Scientist: What surface of the target does this binder cover?

Colleague: A largely hydrophobic, mostly helical patch on a VapC ribonuclease from Actinomycetota. The binder is a nanobody. All structures and binding effects discussed here are computed, and none is measured.

Scientist: The target sequence is: MLVVDASVVIGAITTSAHPVTELLAGDDDLHAPHLLDVEVDSALARLERHAVLEPGVVEAARVLFSVLPIERHAHASIADRAWEIRNNLSTYDASYVALAEALGAALVTSDRRLAEAPGNHADVVLVTA

The starting nanobody is: QVQLVETGGGLVQPGGSLRLSCTASGFISPHSIITWYRQAPGKQRELVAVIPMRPPVENYTDSVRGRFTISRDNTKNMVYLQMNSLKPEDTAVYYCNVIGDNSWGQGTQVTVSS

In silico complex, binder last:
């Protein structure tokens, strides 16, 4: 059972050989807050707008994202814990950490800052390209 | 690693149809996502269609939506791409693969020309 954040998902859907894609293809059940959907679209829109990714690549990424078997969780289920750690993490990162704590799951991220953040109780696994 | 072999390509006139086959050997994880990509000469490989193993709810890029259908037969370890209403711009080598596998087969050539 793994919680995945937007950094990992963006890597997996924009890079065909990204190491995290093998984790997503493994036997572990994947989880994220509903926030993931907004963060992925926001990141892809930004990358397209700044011409980092071509529109065709963004389309392919959104098509791939649509079929990833990631179970979504409502923010209300983790809101209080996310609020408690708001001073150590961004509100967005706190949501993923709070979900990982609630599920007793590892949080998989490619963001070193999140992996090294103090004050959370989740097991955080850093994945780099 | 799963070995995937593409067959069924050929020469066809505009408006015609072809059915591509992708034969898989070995174990496929229940989280595996099977893709069809294509690569035209001088262009980068591009996604065409995608189908997860479970549940098998497929999706397509806009350039082929409504014309191409991806399907799978898990009892035969096969994935198909039915291509209808073919256009000259569909001319490419077509590859099937598992997402995350950097090992590509030889592909199958599709040529749409009058």
């Amino acid at each position: 059972m793994l919680v995945v954040d937007a950094s990992v998902v963006i890597g997996a859907i924009t890079t065909s050989a990204h190491p995290v894609t093998e984790l997503l293809a493994g036997d572990d059940d994947l989880h994220a807050p509903h926030l993931l959907d907004v963060e992925v679209d926001s990141a892809l829109a930004r990358l397209e707008r700044h011409a980092v990714l071509e529109p065709g690549v963004v389309e392919a990424a959104r098509v791939l994202f649509s079929v990833l078997p990631i179970e979504r969780h409502a923010h209300a289920s983790i809101a209080d814990r996310a609020w408690e750690i708001r001073n150590n993490l961004s509100t967005y990162d706190a949501s993923y950490v709070a979900l990982a704590e609630a599920l007793g799951a590892a949080l998989v991220t490619s963001d070193r800052r999140l992996a090294e953040a103090p004050g959370n109780h989740a097991d955080v696994v850093l994945v780099t390209a | 690693q799963v070995q995937l072999v593409e067959t069924g390509g050929g020469l066809v006139q505009p408006g015609g149809s072809l059915r591509l086959s992708c034969t898989a050997s070995g174990f496929i994880s229940p989280h595996s996502i099977i893709t069809w990509y294509r690569q035209a000469p001088g262009k980068q490989r591009e996604l065409v269609a995608v189908i997860p193993m479970r549940p098998p709810v497929e999706n397509y890029t806009d350039s082929v939506r409504g014309r191409f259908t991806i399907s799978r037969d898990n009892t035969k370890n096969m994935v198909y791409l039915q291509m209808n209403s073919l256009k000259p711009e569909d001319t490419a080598v077509y590859y099937c693969n598992v997402i995350g596998d950097n090992s590509w087969g030889q592909g199958t050539q599709v040529t749409v020309s009058s």

Numbering runs sequentially along each chain, with no antibody scheme. What touches what?

Colleague: The nanobody's Ile33 in CDR1 and Val50 and Pro52 in CDR2 gather around target Val67. Framework Leu47 lies against target Ala60, Val63 and Leu64, while Thr61 and Asp62 meet target Glu59. Asn59 in CDR2 hydrogen-bonds to target Ser66, and CDR3 reaches target Leu64 and Ala17. Each variant is built on and compared with the best design so far, the template.

Scientist: What does Ile99Trp + Gly100Leu do in CDR3? Ile99 rests on target Leu64, and Gly100 grazes target Thr21.

Colleague: It is predicted to bind better and becomes the template. Trp99 spans target Ala12, Ile13, Leu64 and Leu68, and Leu100 leans on Thr21. Nanobody Ile33 gains target Leu68, though Leu47 loses Leu64. The broad indole probably covers hydrophobic surface that isoleucine cannot reach, but the mutations arrive together, so neither gets sole credit.

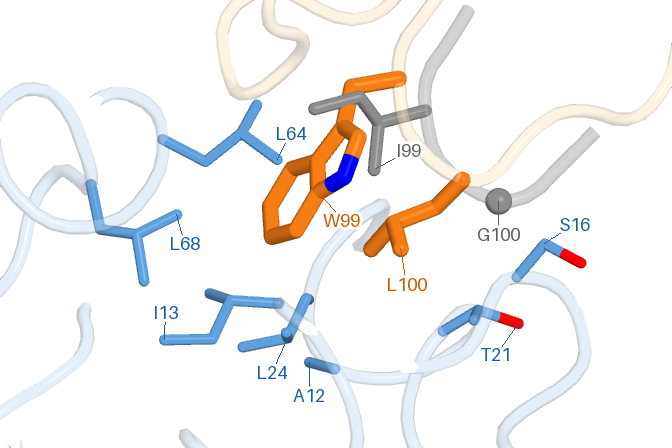
Ile99Trp + Gly100Leu near target Ala12, Ile13, Thr21, Leu64 and Leu68, with old side chains gray, new ones orange and target residues blue. These views use one predicted model apiece and draw its polar contacts as dashes; the text counts only contacts that most of the models share.

Scientist: And Ile33Asp + Val50Leu + Trp99Val + Leu100Tyr? Ile33 touches target Val67 and Leu68, Val50 touches Val63 and Val67, and the CDR3 pair has the contacts you just described.

Colleague: The modelled interface deteriorates sharply, and the nanobody has no reliable placement. Putting a charge against hydrophobic residues and removing the indole are both plausible causes.

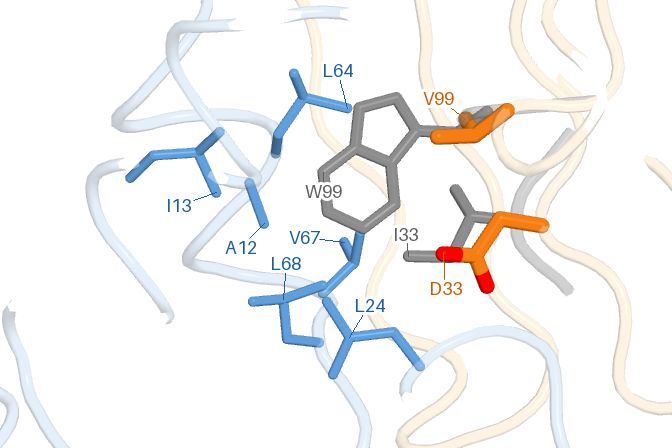
Trp99Val and Ile33Asp laid onto the template's pose, near target Ala12, Leu64, Val67 and Leu68.

Scientist: What about Ile33Val + Val57Ile? Ile33 sits on target Val67 and Leu68, while Val57 in CDR2 only brushes Val67.

Colleague: The pair is predicted to be harmless, without a gain, so the template stays. Val33 keeps Val67 but loses Leu68, and Ile57 remains peripheral. Trp99 loses target Ile13 and hydrogen-bonds to the backbone of Ala12. Both mutations preserve branched, hydrophobic side chains, which may explain the tolerance.

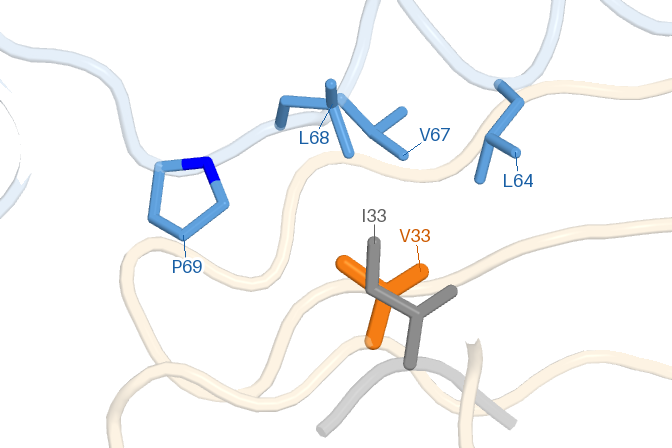
Ile33Val beside target Leu64, Val67, Leu68 and Pro69.

Scientist: How does Thr35Phe + Glu58Asn fare? Thr35 in CDR1 lightly touches target Leu64, and Glu58 in CDR2 lightly touches Val67.

Colleague: It is predicted to bind worse. Phe35 does settle against Leu64, but Asn58 has no lasting contact, and Trp99 again loses target Ile13. The ring may crowd its neighbours, though the contacts don't establish a cause.

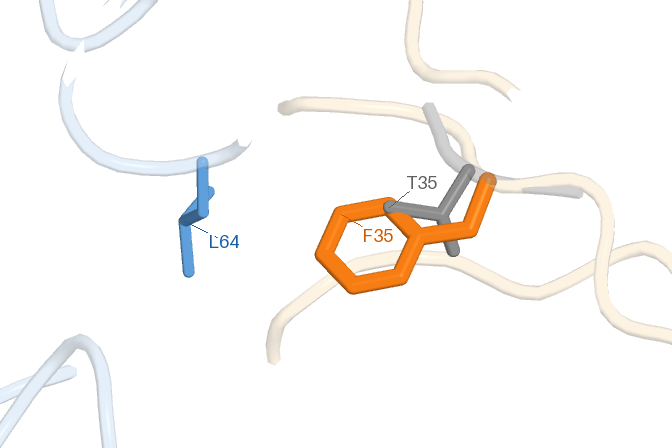
Thr35Phe beside target Leu64.

Scientist: Take Pro52Trp + Asn102Ser. Pro52 lies on target Val67, and Asn102 in CDR3 skims target Ser16.

Colleague: That variant is less likely to bind, by the model. Trp52 contacts target Pro69 instead, nanobody Val57 closes on Val67, and Ser102 makes no steady contact. A large ring may fit this edge poorly, although the serine could contribute.

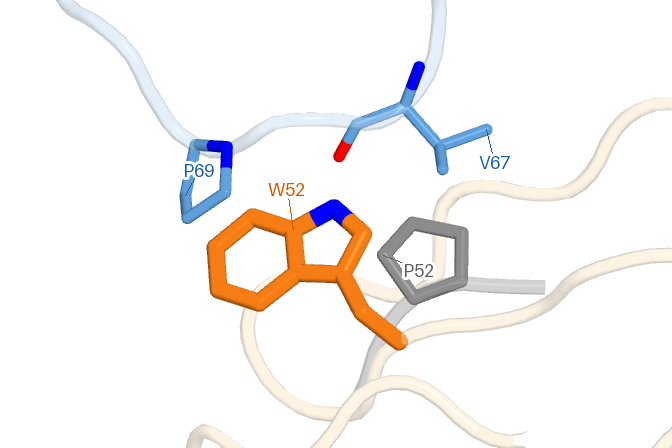
Pro52Trp near target Val67 and Pro69.

Scientist: What happens with Asn59Met + Leu100Thr? Asn59 touches target Val63 and hydrogen-bonds to Ser66, while Leu100 touches Thr21.

Colleague: Predicted binding is far worse. Met59 shifts to Val67, giving up both Val63 and the hydrogen bond. Thr100 keeps Thr21 and adds Ala25, so I suspect position 59, where methionine cannot replace the amide's polar interaction.

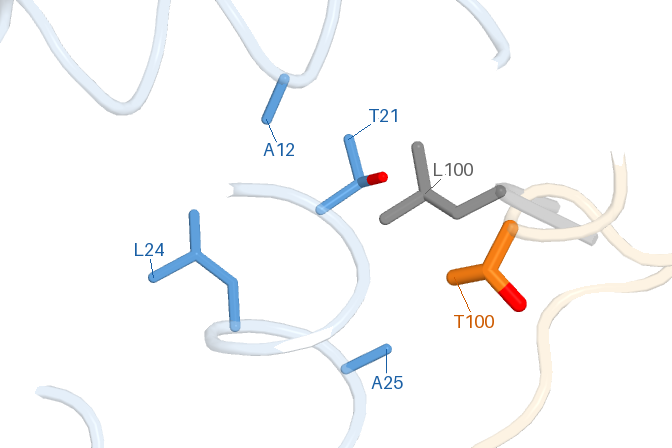
Leu100Thr near target Ala12, Thr21, Leu24 and Ala25.

Scientist: Consider Ser29Thr + Ile33Leu + Pro52Tyr + Glu58Val. Ser29 in CDR1 grazes target Ala25 and Asp27. Ile33 and Pro52 both rest on Val67, Ile33 also reaches Leu68, and Glu58 just brushes Val67.

Colleague: Together they are predicted to be harmful. Leu33 loses Leu68, and Tyr52 moves to Pro69, while Thr29 and Val58 stay marginal. The valine at 33 also lost Leu68 without a penalty, so another aromatic ring at 52 looks the likelier problem.

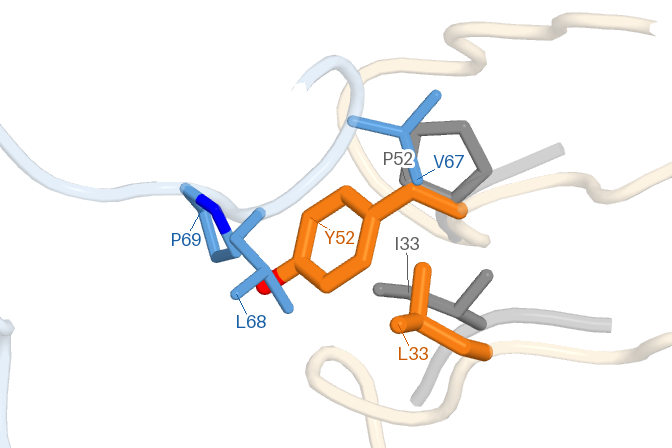
Ile33Leu and Pro52Tyr beside target Val67, Leu68 and Pro69.

Scientist: And Ile33Thr + Val50Ile? These flank target Val67, with Ile33 also on Leu68 and Val50 on Val63.

Colleague: The modelled interface deteriorates greatly. Thr33 retains only a faint contact with Val67, and Ile50 trades Val63 for Leu64. Threonine is shaped like the tolerated valine, so its hydroxyl may be unwelcome on this nonpolar surface. Extra bulk at 50 could also be responsible.

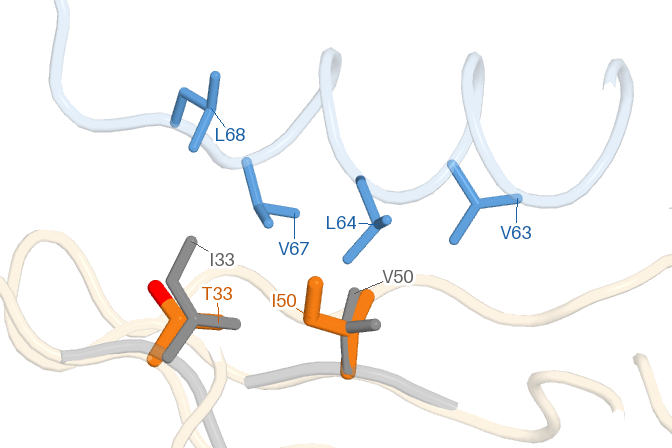
Val50Ile and Ile33Thr near target Val63, Leu64, Val67 and Leu68.

Scientist: What of Ser29Val + Pro52Gly? Ser29 is at the rim by target Ala25 and Asp27, and Pro52 is against Val67.

Colleague: Predicted binding is about the same, so neither is kept. Val29 has no persistent contact and Gly52 hardly reaches Val67, but nanobody Val57 now lies against it. That may compensate, and the proline ring appears dispensable.

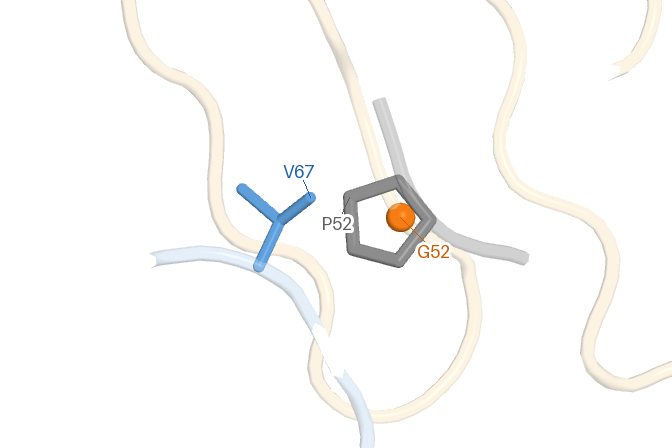
Pro52Gly beside target Val67.

Scientist: How about Ile33Leu + Thr35Asp + Asn59Thr + Asn102Ser? Ile33 covers target Val67 and Leu68, and Asn59 holds Val63 and Ser66. Thr35 and Asn102 only skim Leu64 and Ser16, respectively.

Colleague: This one is much less likely to bind, by the model, which finds no convincing arrangement. Asp35 would bring charge near Leu64, and threonine may be too short to reproduce the bond to Ser66. The individual effects can't be separated.

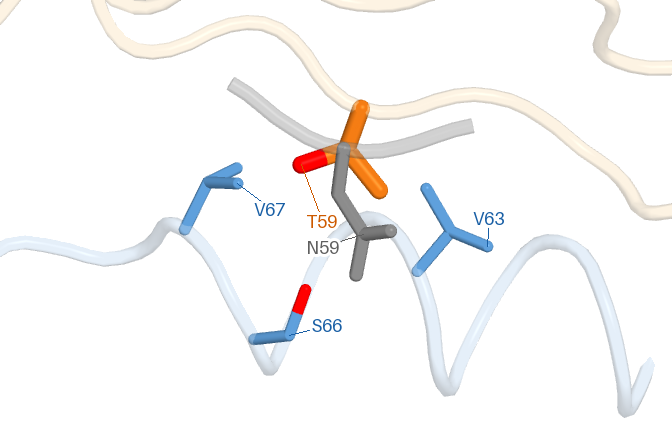
Asn59Thr near target Val63, Ser66 and Val67.

Scientist: And Ile33Phe + Arg54Pro + Asn59Val + Asn102Asp? Ile33, Asn59 and Asn102 start from those same contacts, and Arg54 in CDR2 grazes target Pro69.

Colleague: It is predicted to bind far worse, again with no trustworthy pose. Valine's side chain cannot hydrogen-bond to Ser66, phenylalanine may overfill the space by Val67, and proline could reshape CDR2.

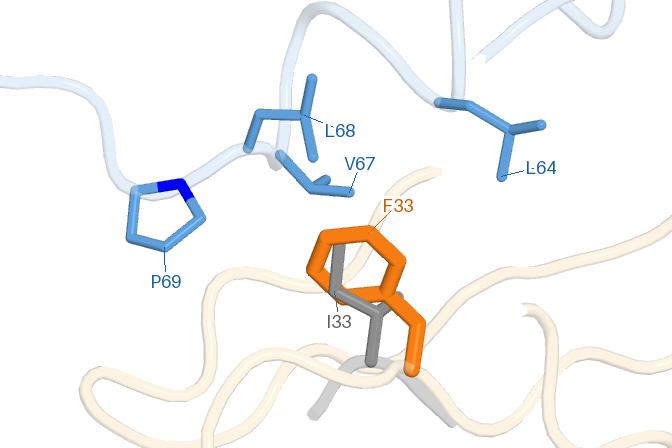
Ile33Phe near target Leu64, Val67, Leu68 and Pro69.

Scientist: What does Val50Trp + Pro52Phe + Trp99Val + Leu100Trp give? Val50 and Pro52 share target Val67, Val50 also touches Val63, Trp99 bridges Ala12, Ile13, Leu64 and Leu68, and Leu100 meets Thr21.

Colleague: The combination is predicted to be very harmful, leaving the complex undefined. The rings probably crowd CDR2, and a tryptophan at 100 may be unable to cover the surface vacated at 99.

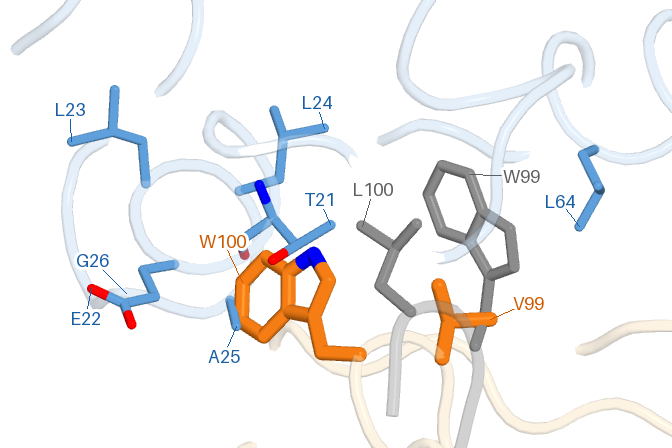
Trp99Val and Leu100Trp laid onto the template's pose, near target Thr21, Leu24, Ala25 and Leu64.

Scientist: In CDR1, what about Ser29Leu + Pro30Arg? Ser29 brushes target Ala25 and Asp27, and Pro30 has no regular partner.

Colleague: The predicted effect is neutral, and the template stays. Arg30 forms salt bridges with target Asp27 and Asp29 and hydrogen-bonds to the Asp27 backbone, while Leu29 just skims Ala25. The charges suit each other, but exposed salt bridges may only repay the cost of displacing water and restraining a flexible side chain.

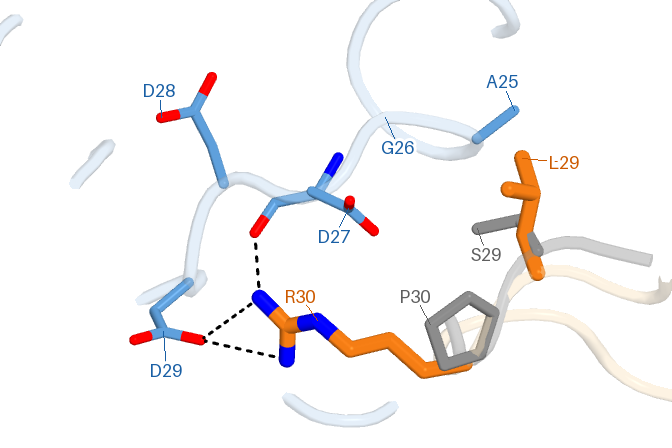
Pro30Arg and Ser29Leu near target Ala25, Asp27, Asp28 and Asp29.

Scientist: And His31Lys + Leu100Gly? His31 in CDR1 lies against target Asp27, and Leu100 against Thr21.

Colleague: The modelled interface improves, making this the template. Lys31 keeps Asp27, hydrogen-bonds to its backbone and forms a salt bridge with target Asp29. Position 100, glycine once more, only grazes the target, while Trp99 gains Thr21 and Ala25 and loses Ile13. Lysine carries a more dependable positive charge than histidine, and removing leucine may give the indole room. Either could account for the gain.

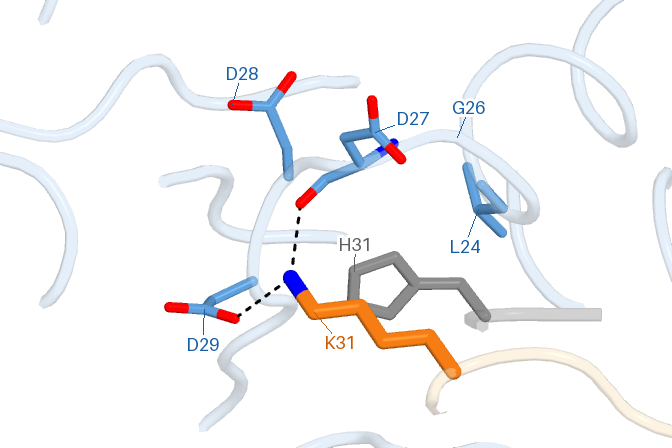
His31Lys near target Leu24, Asp27, Asp28 and Asp29.

Scientist: What comes of Pro30Ser + Ile33Val + Pro52Gln + Val57Ile? Pro30 has no steady contact, Ile33 touches target Val67 and Leu68, Pro52 touches Val67, and Val57 brushes it.

Colleague: This variant is more likely to bind, by the model, and takes over as template. Gln52 hydrogen-bonds to the Val67 backbone and lies against Pro69. Val33 keeps both partners, and Val50 gains target Leu64. Ser30 still has no steady contact, and Ile57 stays marginal. The mutations at 33 and 57 were neutral on the earlier template, which points toward glutamine, slim and able to bond where the aromatics did not. An effect of Ser30 on the loop remains possible.

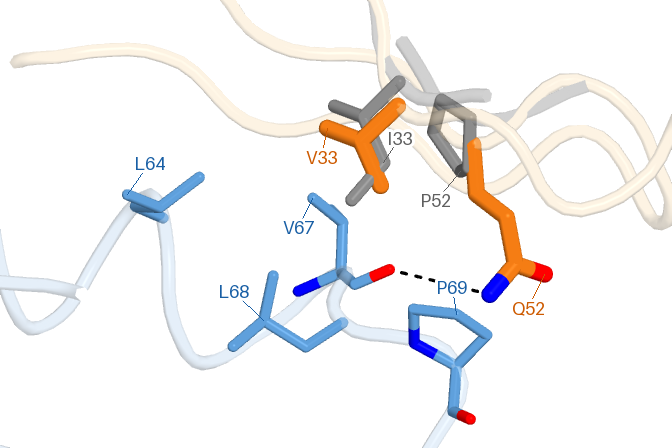
Ile33Val and Pro52Gln beside target Leu64, Val67, Leu68 and Pro69.

Scientist: How does Glu58Pro + Asn59Asp compare? Glu58 skims target Val67, and Asn59 touches Val63 and hydrogen-bonds to Ser66.

Colleague: It is predicted to bind about equally well and isn't carried forward. Asp59 preserves both contacts, and Pro58 remains peripheral. Aspartate has asparagine's shape and can accept a hydrogen bond, which may be why it is tolerated when variants with methionine, threonine or valine here fare so badly.

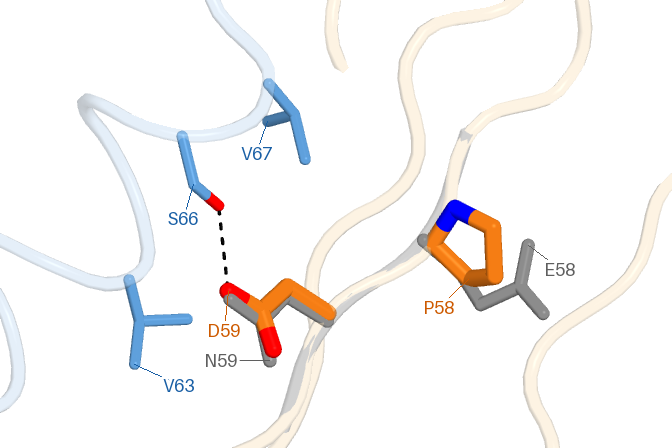
Asn59Asp and Glu58Pro near target Val63, Ser66 and Val67.

Scientist: And Gln52Ser + Ile57Thr? Gln52 bonds to the backbone of target Val67 and touches Pro69, while Ile57 grazes Ser66 and Val67.

Colleague: The modelled interface is no better or worse, so the template stands. Both new residues lie against Val67, and the backbone hydrogen bond is gone. That bond therefore seems replaceable, perhaps by closer packing.

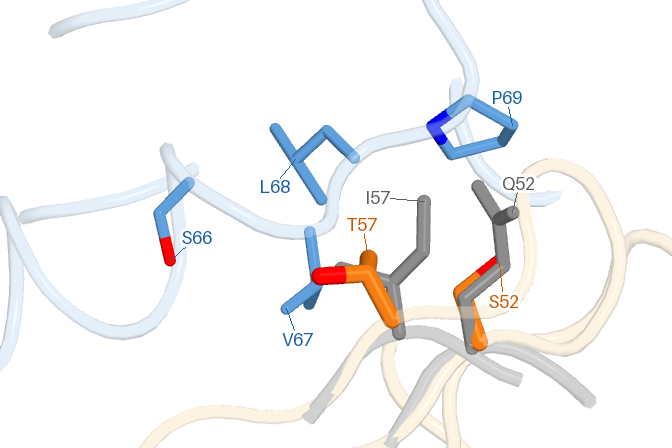
Gln52Ser and Ile57Thr near target Ser66, Val67, Leu68 and Pro69.

Scientist: Which design is best overall?

Colleague: The one carrying Pro30Ser + His31Lys + Ile33Val + Pro52Gln + Val57Ile + Ile99Trp. It is predicted to bind far better than the starting nanobody, and its interface is modelled with confidence.

Its sequence is: QVQLVETGGGLVQPGGSLRLSCTASGFISSKSVITWYRQAPGKQRELVAVIQMRPPIENYTDSVRGRFTISRDNTKNMVYLQMNSLKPEDTAVYYCNVWGDNSWGQGTQVTVSS

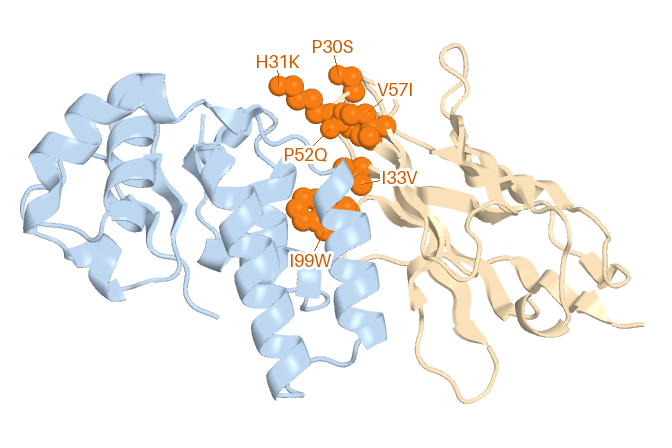
The whole final complex, with the target pale blue, the nanobody pale orange and side chains that differ from the start as orange spheres.

Scientist: So what does this target want from a binder?

Colleague: The predictions favor a hydrophobic centre with polar contacts around it. Nanobody Trp99 covers target Ala12, Thr21, Leu24, Ala25, Leu64 and Leu68, and glycine suffices beside it. Valine or isoleucine at 33 and valine at 50 fit around target Val67. Framework Leu47, Thr61 and Asp62, never varied, stay against the helix carrying target Glu59, Ala60 and Val63.

At the edges, they favor asparagine or aspartate at 59 for target Ser66, lysine at 31 for target Asp29, and glutamine or a small residue at 52. They disfavor aromatics at 52, polar residues at 33, larger residues at 50, bulk or charge at 35, shrinking Trp99, and losing the hydrogen bond at 59. Those cautions all come from combined mutations, so each is an inference.